The target is a BHLH domain-containing protein from Penicillium, possibly just one domain of it.

Target sequence: MRPIAIISDDHLEMLTRIRVRAASRAEARQRIFVQASFVMETLQGIMDQPYPHQLSIATLLQYTEQHMQDLLEEIGGLSVEEQHDSHIATAIWGETGESHED

Starting binder: MSPEIEEILAEARGNPFVLDFLRARLRELDAAERERREGGPATPAEKRRRRIRIAFLVLAGAVVSPRPPPDAIGFAKDLVRRIFAALRRL

The predicted pose of the binder on its target:
Amino acid sequence: MRPIAIISDDHLEMLTRIRVRAASRAEARQRIFVQASFVMETLQGIMDQPYPHQLSIATLLQYTEQHMQDLLEEIGGLSVEEQHDSHIATAIWGETGESHED
Amino acid sequence: MSPEIEEILAEARGNPFVLDFLRARLRELDAAERERREGGPATPAEKRRRRIRIAFLVLAGAVVSPRPPPDAIGFAKDLVRRIFAALRRL
């Protein structure tokens, strides 16, 4: 019977936190998609109005554009966090794979 | 297809994820446009709706990608800014 390599309690806690953050990112991506769909439906309603001068069209377009930019910024943040977590996981596996048997 | 959108697509050439997503969605729009052209030139409202849909497709592509490259987000943000600038001129 071959022994299984031992992961330190600290490394196990770090891997657990990485898994939790990955689940949170998946939920955030789904929320962002719903919000993006709502933003685009709102924009289409604004642009389809028969009286374009009743609204401050430039202000509403700026507001809608800002909302889309904020969603893209959040997606960028999720990608940075995923890359950081990937580096941590790779370092943990490198240490575990290089660990000496006790 | 407007010259501004063609220029944006040419700039997307260096990002294969964004380009593939946009190409698939734009082929669908081109098919619909060809059917519509049998009925005459696009109205300003039809041009606005097309630009809004393209902005949504750019954002949706960034959202649904499991692992977009970091430079793809900057490109998508610039594309959205350019599309909205064009919408303000209509």
């Amino acid at each position: 019977m071959r022994p299984i390599a031992i992961i330190s309690d600290d490394h196990l806690e770090m891997l657990t936190r990485i898994r939790v953050r990955a689940a949170s990112r998946a939920e955030a991506r789904q929320r962002i998609f719903v919000q993006a769909s709502f933003v685009m439906e709102t924009l289409q309603g604004i642009m389809d109005q028969p009286y374009p001068h009743q609204l401050s069209i430039a202000t509403l377009l700026q507001y809608t554009e800002q909302h889309m930019q904020d969603l893209l910024e959040e997606i960028g943040g999720l990608s940075v966090e995923e890359q950081h977590d990937s580096h941590i996981a790779t370092a943990i596996w490198g240490e575990t794979g290089e660990s000496h048997e006790d | 297809m407007s010259p501004e959108i063609e220029e944006i697509l040419a700039e997307a050439r260096g990002n294969p994820f964004v380009l593939d997503f946009l190409r698939a969605r734009l082929r669908e729009l081109d098919a619909a446009e060809r059917e519509r052209r049998e009925g005459g030139p696009a109205t300003p409202a039809e041009k606005r709706r097309r630009r809004i849909r393209i902005a949504f497709l750019v954002l949706a592509g960034a959202v649904v990608s499991p692992r977009p490259p970091p430079d793809a987000i900057g490109f998508a943000k610039d594309l959205v800014r350019r599309i909205f600038a064009a919408l303000r001129r209509l």

All structures and binding effects described here came from a predictive model, and none was measured in a laboratory.

The first mutant, I73H, scored below the starting design. In the binder's fourth helix, I73 had rested against target I75 and G76, whereas the histidine version could not be placed reliably. A glycine leaves a shallow hollow on a helix surface, which a nonpolar side chain probably covers better than a polar ring.

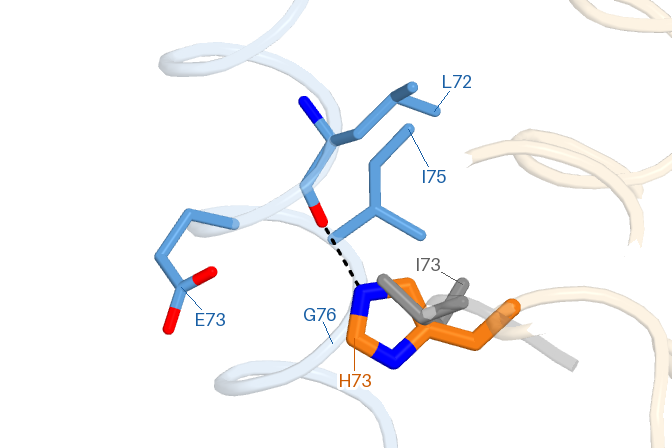
I73H beside target L72, E73, I75 and G76, with the old side chain in gray, the new one in orange and target residues in blue. Each close-up shows one of several predicted models, with close polar atoms joined by dashes; a bond that most other predictions lack is treated as absent in the text.

F84L was predicted to impair binding. Further along the same helix, F84 had reached target L43, L61, T64, E65 and M68, and with leucine the complex became uncertain. Leucine is also hydrophobic, but it may be too small to span this site.

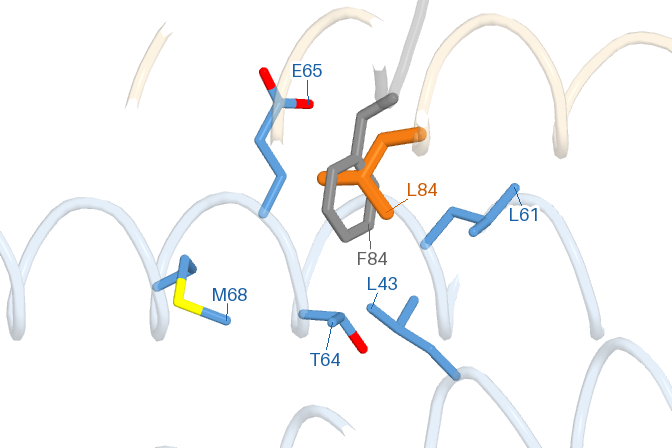
F84L among target L43, L61, T64, E65 and M68.

F56M had a large positive predicted effect and became the working design. In the third helix, F56 had lain on target A36, S37 and M40; methionine kept M40 and reached L43 instead of the other two. The binder shifted, bringing its F21 onto target M40 and its R53 onto M47. R53 also took over the salt bridge to target D48 from binder R49, while binder L59 left target A36. A flexible side chain plausibly let the helices settle in a way the rigid ring had prevented.

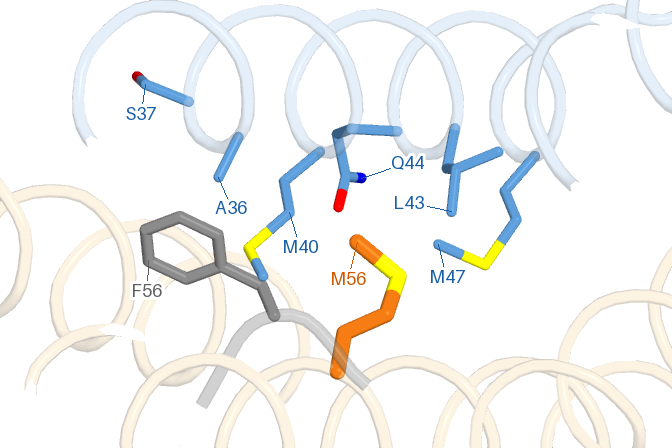
F56M with target A36, S37, M40, L43, Q44 and M47.

V80I scored far below the working design. V80, in the fourth helix, had sat against target M68 and Q69, and isoleucine left no dependable binding arrangement. That one extra carbon mattered so much suggests a tight fit between the helices.

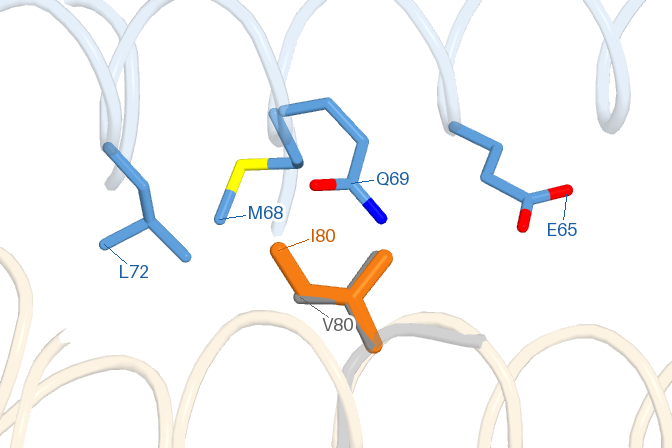
V80I near target E65, M68, Q69 and L72.

For A76S, the predicted effect was strongly negative. One turn before V80, serine touched target L72 just as alanine had. Elsewhere, binder M56 gained target Q44 and binder V63 gained M68 and L71, but binder F21 lost F33, S37 and M40. A hydroxyl pressed against leucine is likely costly, and serine also favors helices less than alanine does.

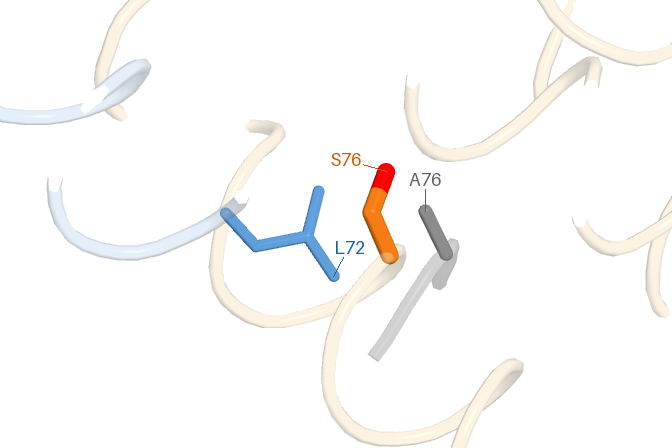
A76S against target L72.

V80H was predicted to weaken binding greatly. Valine's packing on target M68 and Q69 gave way to a complex the model could not resolve with confidence. Histidine and isoleucine differ in polarity but are both larger than valine, so crowding was the simplest shared explanation.

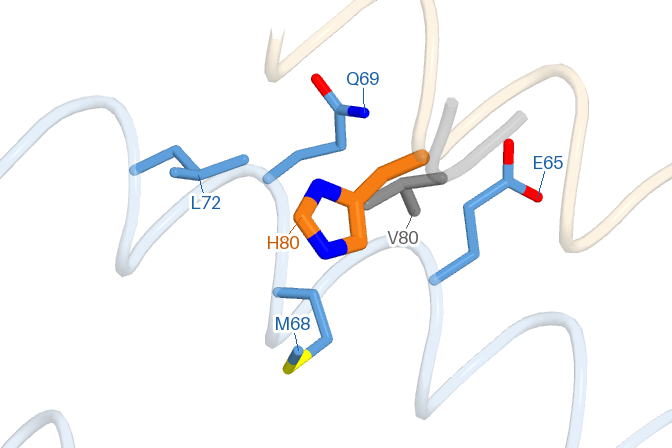
V80H near target E65, M68, Q69 and L72.

F84L, now made in the methionine background, scored far below the working design. The phenylalanine had covered target L43, L61, T64 and E65, and leucine again produced no trustworthy placement. The apparent need for the larger side chain had survived the binder's shift.

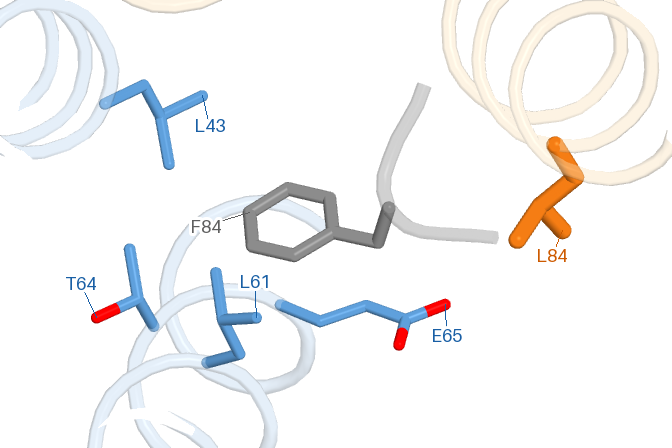
F84L laid onto the working design's pose, with target L43, L61, T64 and E65.

The predicted effect of L59Y was negative. At this third-helix position, tyrosine retained leucine's contacts with target M40, M68 and L72 and added a hydrogen bond to the M68 backbone. Binder F84 regained target M68, but binder F21, I73 and L87 lost target F33, G76 and L43, respectively. Accommodating the ring may have cost more in surrounding packing than the new bond returned.

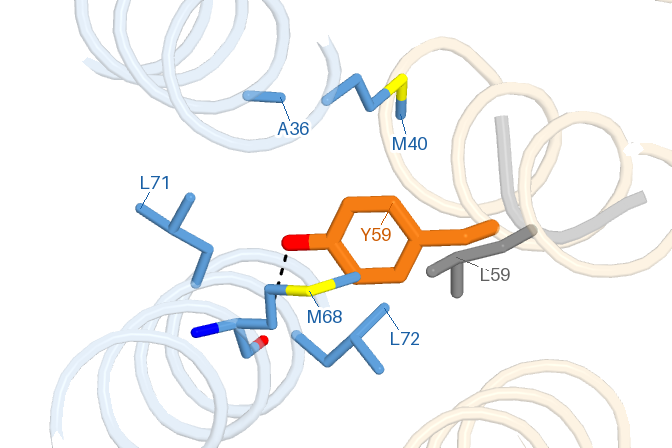
L59Y among target A36, M40, M68, L71 and L72.

F21I was predicted to impair binding severely. From the second helix, F21 had reached target F33, S37 and M40, while isoleucine made no lasting contact. Binder R53 also lost its packing on target M47 and its salt bridge to D48. The shorter, branched residue may have failed to reach the target, or altered how the binder's own helices packed.

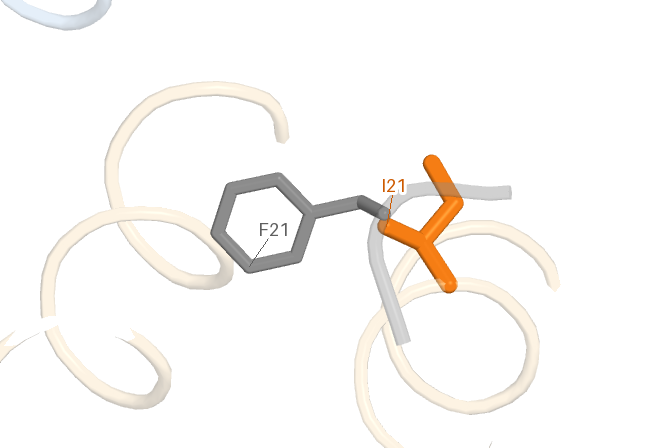
F21I, with the old binder laid onto the new pose and no target residue close enough to draw.

E28I scored about level with the working design and was not kept. This second-helix glutamate had only grazed target Q44, and isoleucine had no consistent partner, suggesting a peripheral position. Binder F21 lost target F33, S37 and M40 here without an evident penalty, so those contacts alone probably did not explain the F21I result.

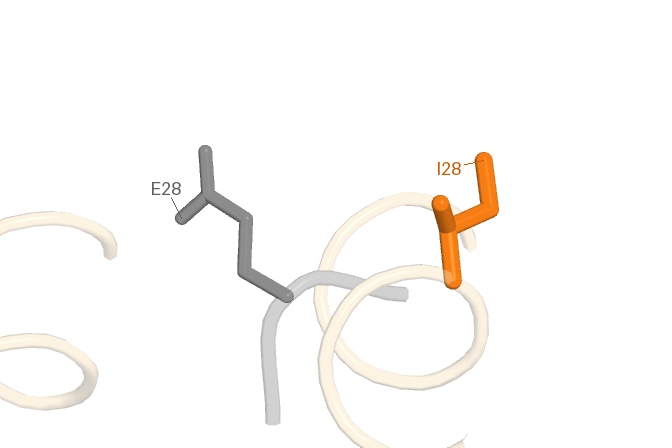
E28I, with the old binder laid onto the new pose and no target residue within drawing range.

I52R had a large negative predicted effect. I52, in the third helix, had packed against target M47, and the arginine mutant could not be docked with any certainty. The change probably forced a long, charged group onto a surface suited to compact hydrophobic packing.

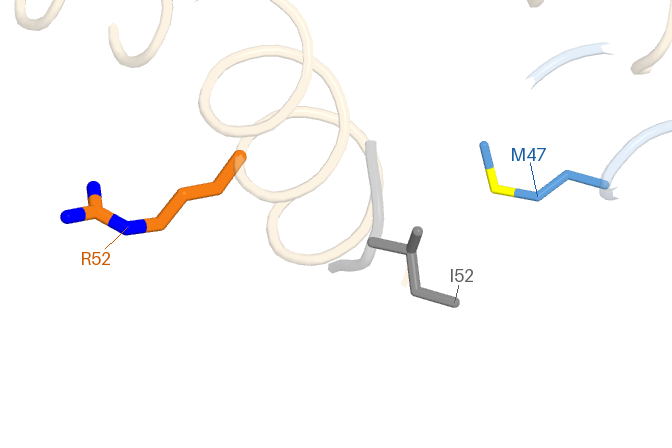
I52R laid onto the working design's pose, beside target M47.

L87W also scored far lower. Near the end of the fourth helix, leucine had fitted among target L43, M47 and L61; with tryptophan, the arrangement was no longer reliable. Although the site is nonpolar, it seemed to lack room for a double ring.

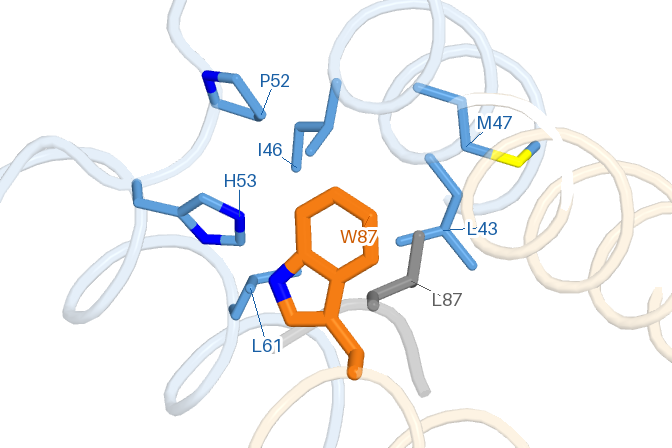
L87W laid onto the working design's pose, with target L43, I46, M47, P52, H53 and L61.

F84H was predicted to be very damaging to binding. In place of phenylalanine's contacts with target L43, L61, T64 and E65, the model offered no convincing complex. Histidine kept a flat ring, but a smaller and more polar one, presumably a poor match for the two target leucines.

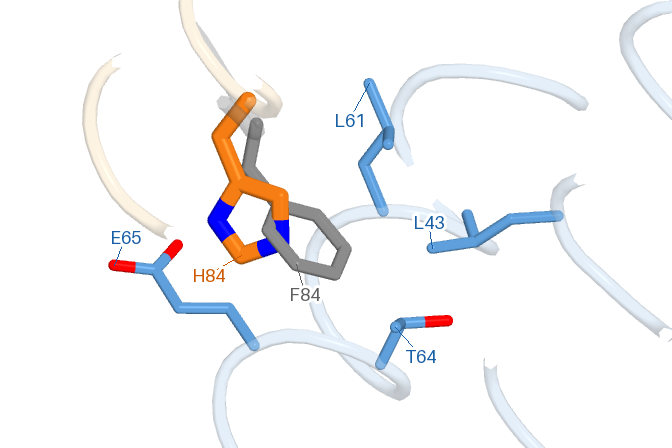
F84H among target L43, L61, T64 and E65.

F84Y scored far below the working design. Tyrosine preserved the packing on target L43, L61, T64 and E65 and added hydrogen bonds to T64 and to the backbone of T64 and E65. Binder P68 gained target I75, while binder F21 lost S37 and M40 and binder L59 lost L72. Burying the hydroxyl may have cost more than its bonds repaid. Together, the substitutions suggested a site matched to both the size and the nonpolar character of phenylalanine.

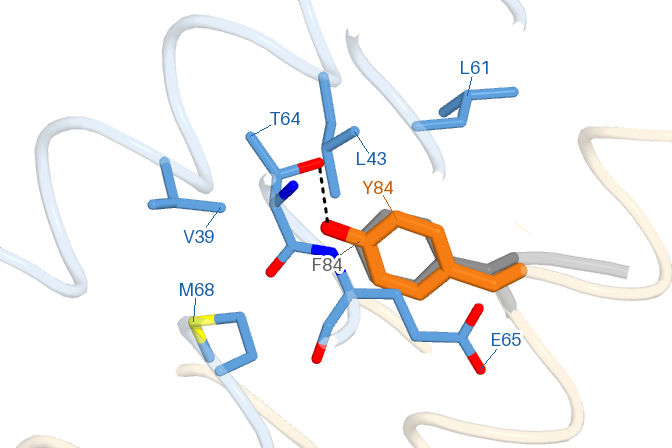
F84Y among target V39, L43, L61, T64, E65 and M68.

F17E was predicted to improve binding and joined F56M in the working design. This loop phenylalanine had touched target Q30 and F33, whereas glutamate had no steady partner. Binder I52 gained target L43 and I46, and binder A55 gained M68. Binder F21 lost target F33, binder L59 lost L72, and the salt bridge from binder R53 to target D48 disappeared. Releasing a contact at the edge may have let the third helix seat better, though this mixed exchange did not settle the cause.

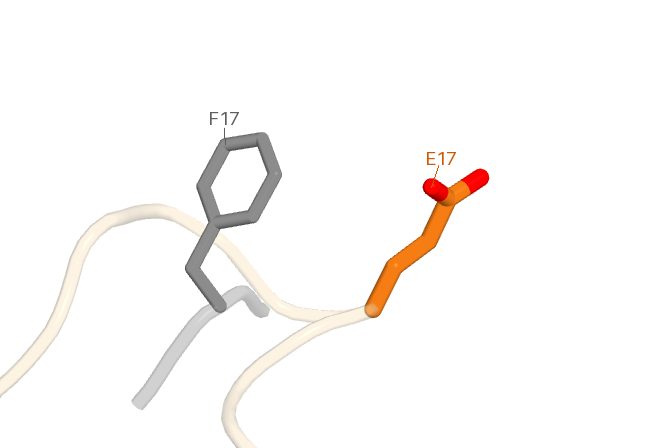
F17E, with the old binder laid onto the new pose and no target residue near enough to show.

R13Q scored above that working design and was carried forward. Neither arginine nor glutamine at this first-helix position touched the target consistently. However, binder S2 formed a hydrogen bond to target Q44 and binder I5 packed on M40 and E41, while binder R53 left target M47 and binder A55 left M68. The effect appeared indirect: removing the charge may have helped the start of the binder turn toward the target.

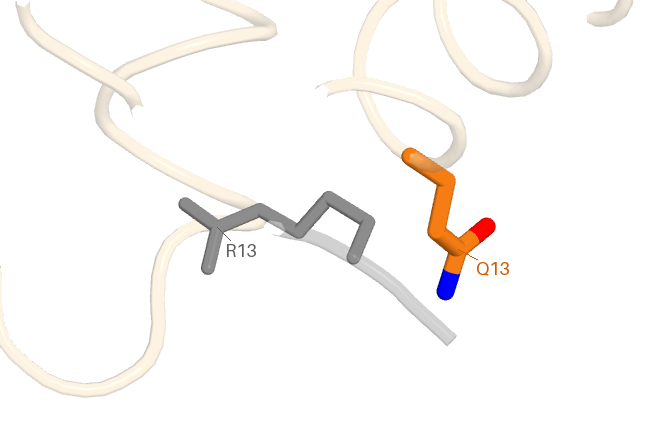
R13Q, with the old binder laid onto the new pose and no target residue close enough to appear.

For R48E, the predicted effect was strongly negative. R48, in the third helix, had lain against target P52, and glutamate left the binder without a credible placement. The shorter side chain may have lost that packing, and its negative charge may have been repelled by target D48 in the same region.

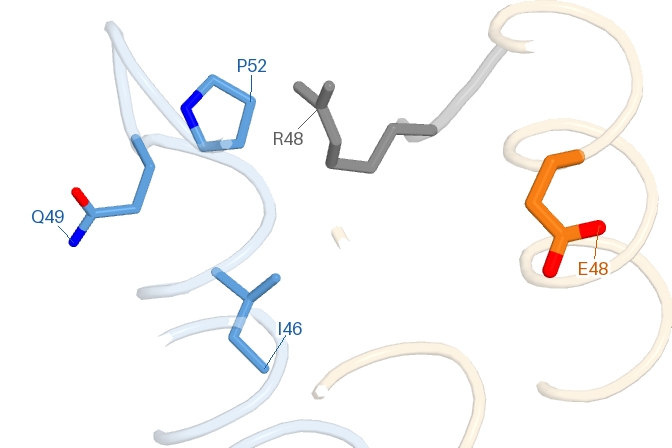
R48E laid onto the working design's pose, near target I46, Q49 and P52.

The best design overall was F56M+F17E+R13Q, which scored far above the start and had a confidently predicted interface.

Final binder: MSPEIEEILAEAQGNPEVLDFLRARLRELDAAERERREGGPATPAEKRRRRIRIAMLVLAGAVVSPRPPPDAIGFAKDLVRRIFAALRRL

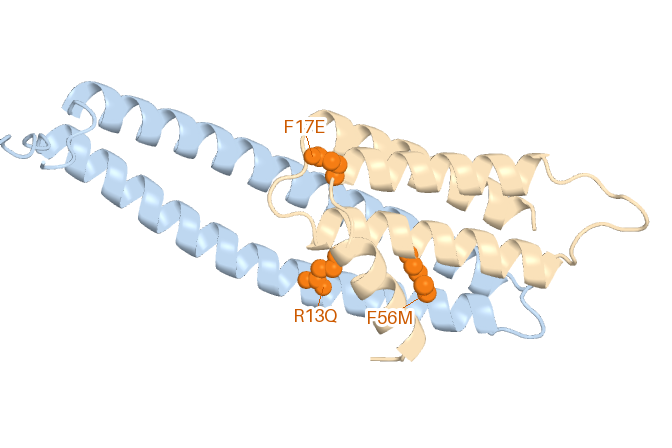
The final complex, with the target in pale blue, the binder in pale orange and the changed side chains as orange spheres.

Against this target, the predictions favored closely fitted nonpolar side chains on the binder's third and fourth helices. On the third, that meant isoleucine at 52 against target L43, I46 and M47, flexible methionine at 56 against M40, L43 and Q44, and leucine at 59 against A36, V39, M40 and M68. On the fourth, it meant isoleucine at 73 over target I75 and G76, small alanine and valine at 76 and 80 against L72 and M68, phenylalanine at 84 in the site lined by L43, L61, T64 and M68, and leucine at 87 beside L61.

Around that core, the predictions favored arginine over glutamate at binder 48, glutamate at 17 and glutamine at 13. Phenylalanine was preferred to isoleucine at 21, although it was not part of the final interface. Binder R49, R67, K77 and R88 formed modelled salt bridges with target D48, E82, E73 and E65, respectively, but were never varied. The changes to avoid, by these predictions, were extra bulk at binder 59, 80 or 87, a smaller residue at 84, and polar or charged groups in the core, even those that added hydrogen bonds.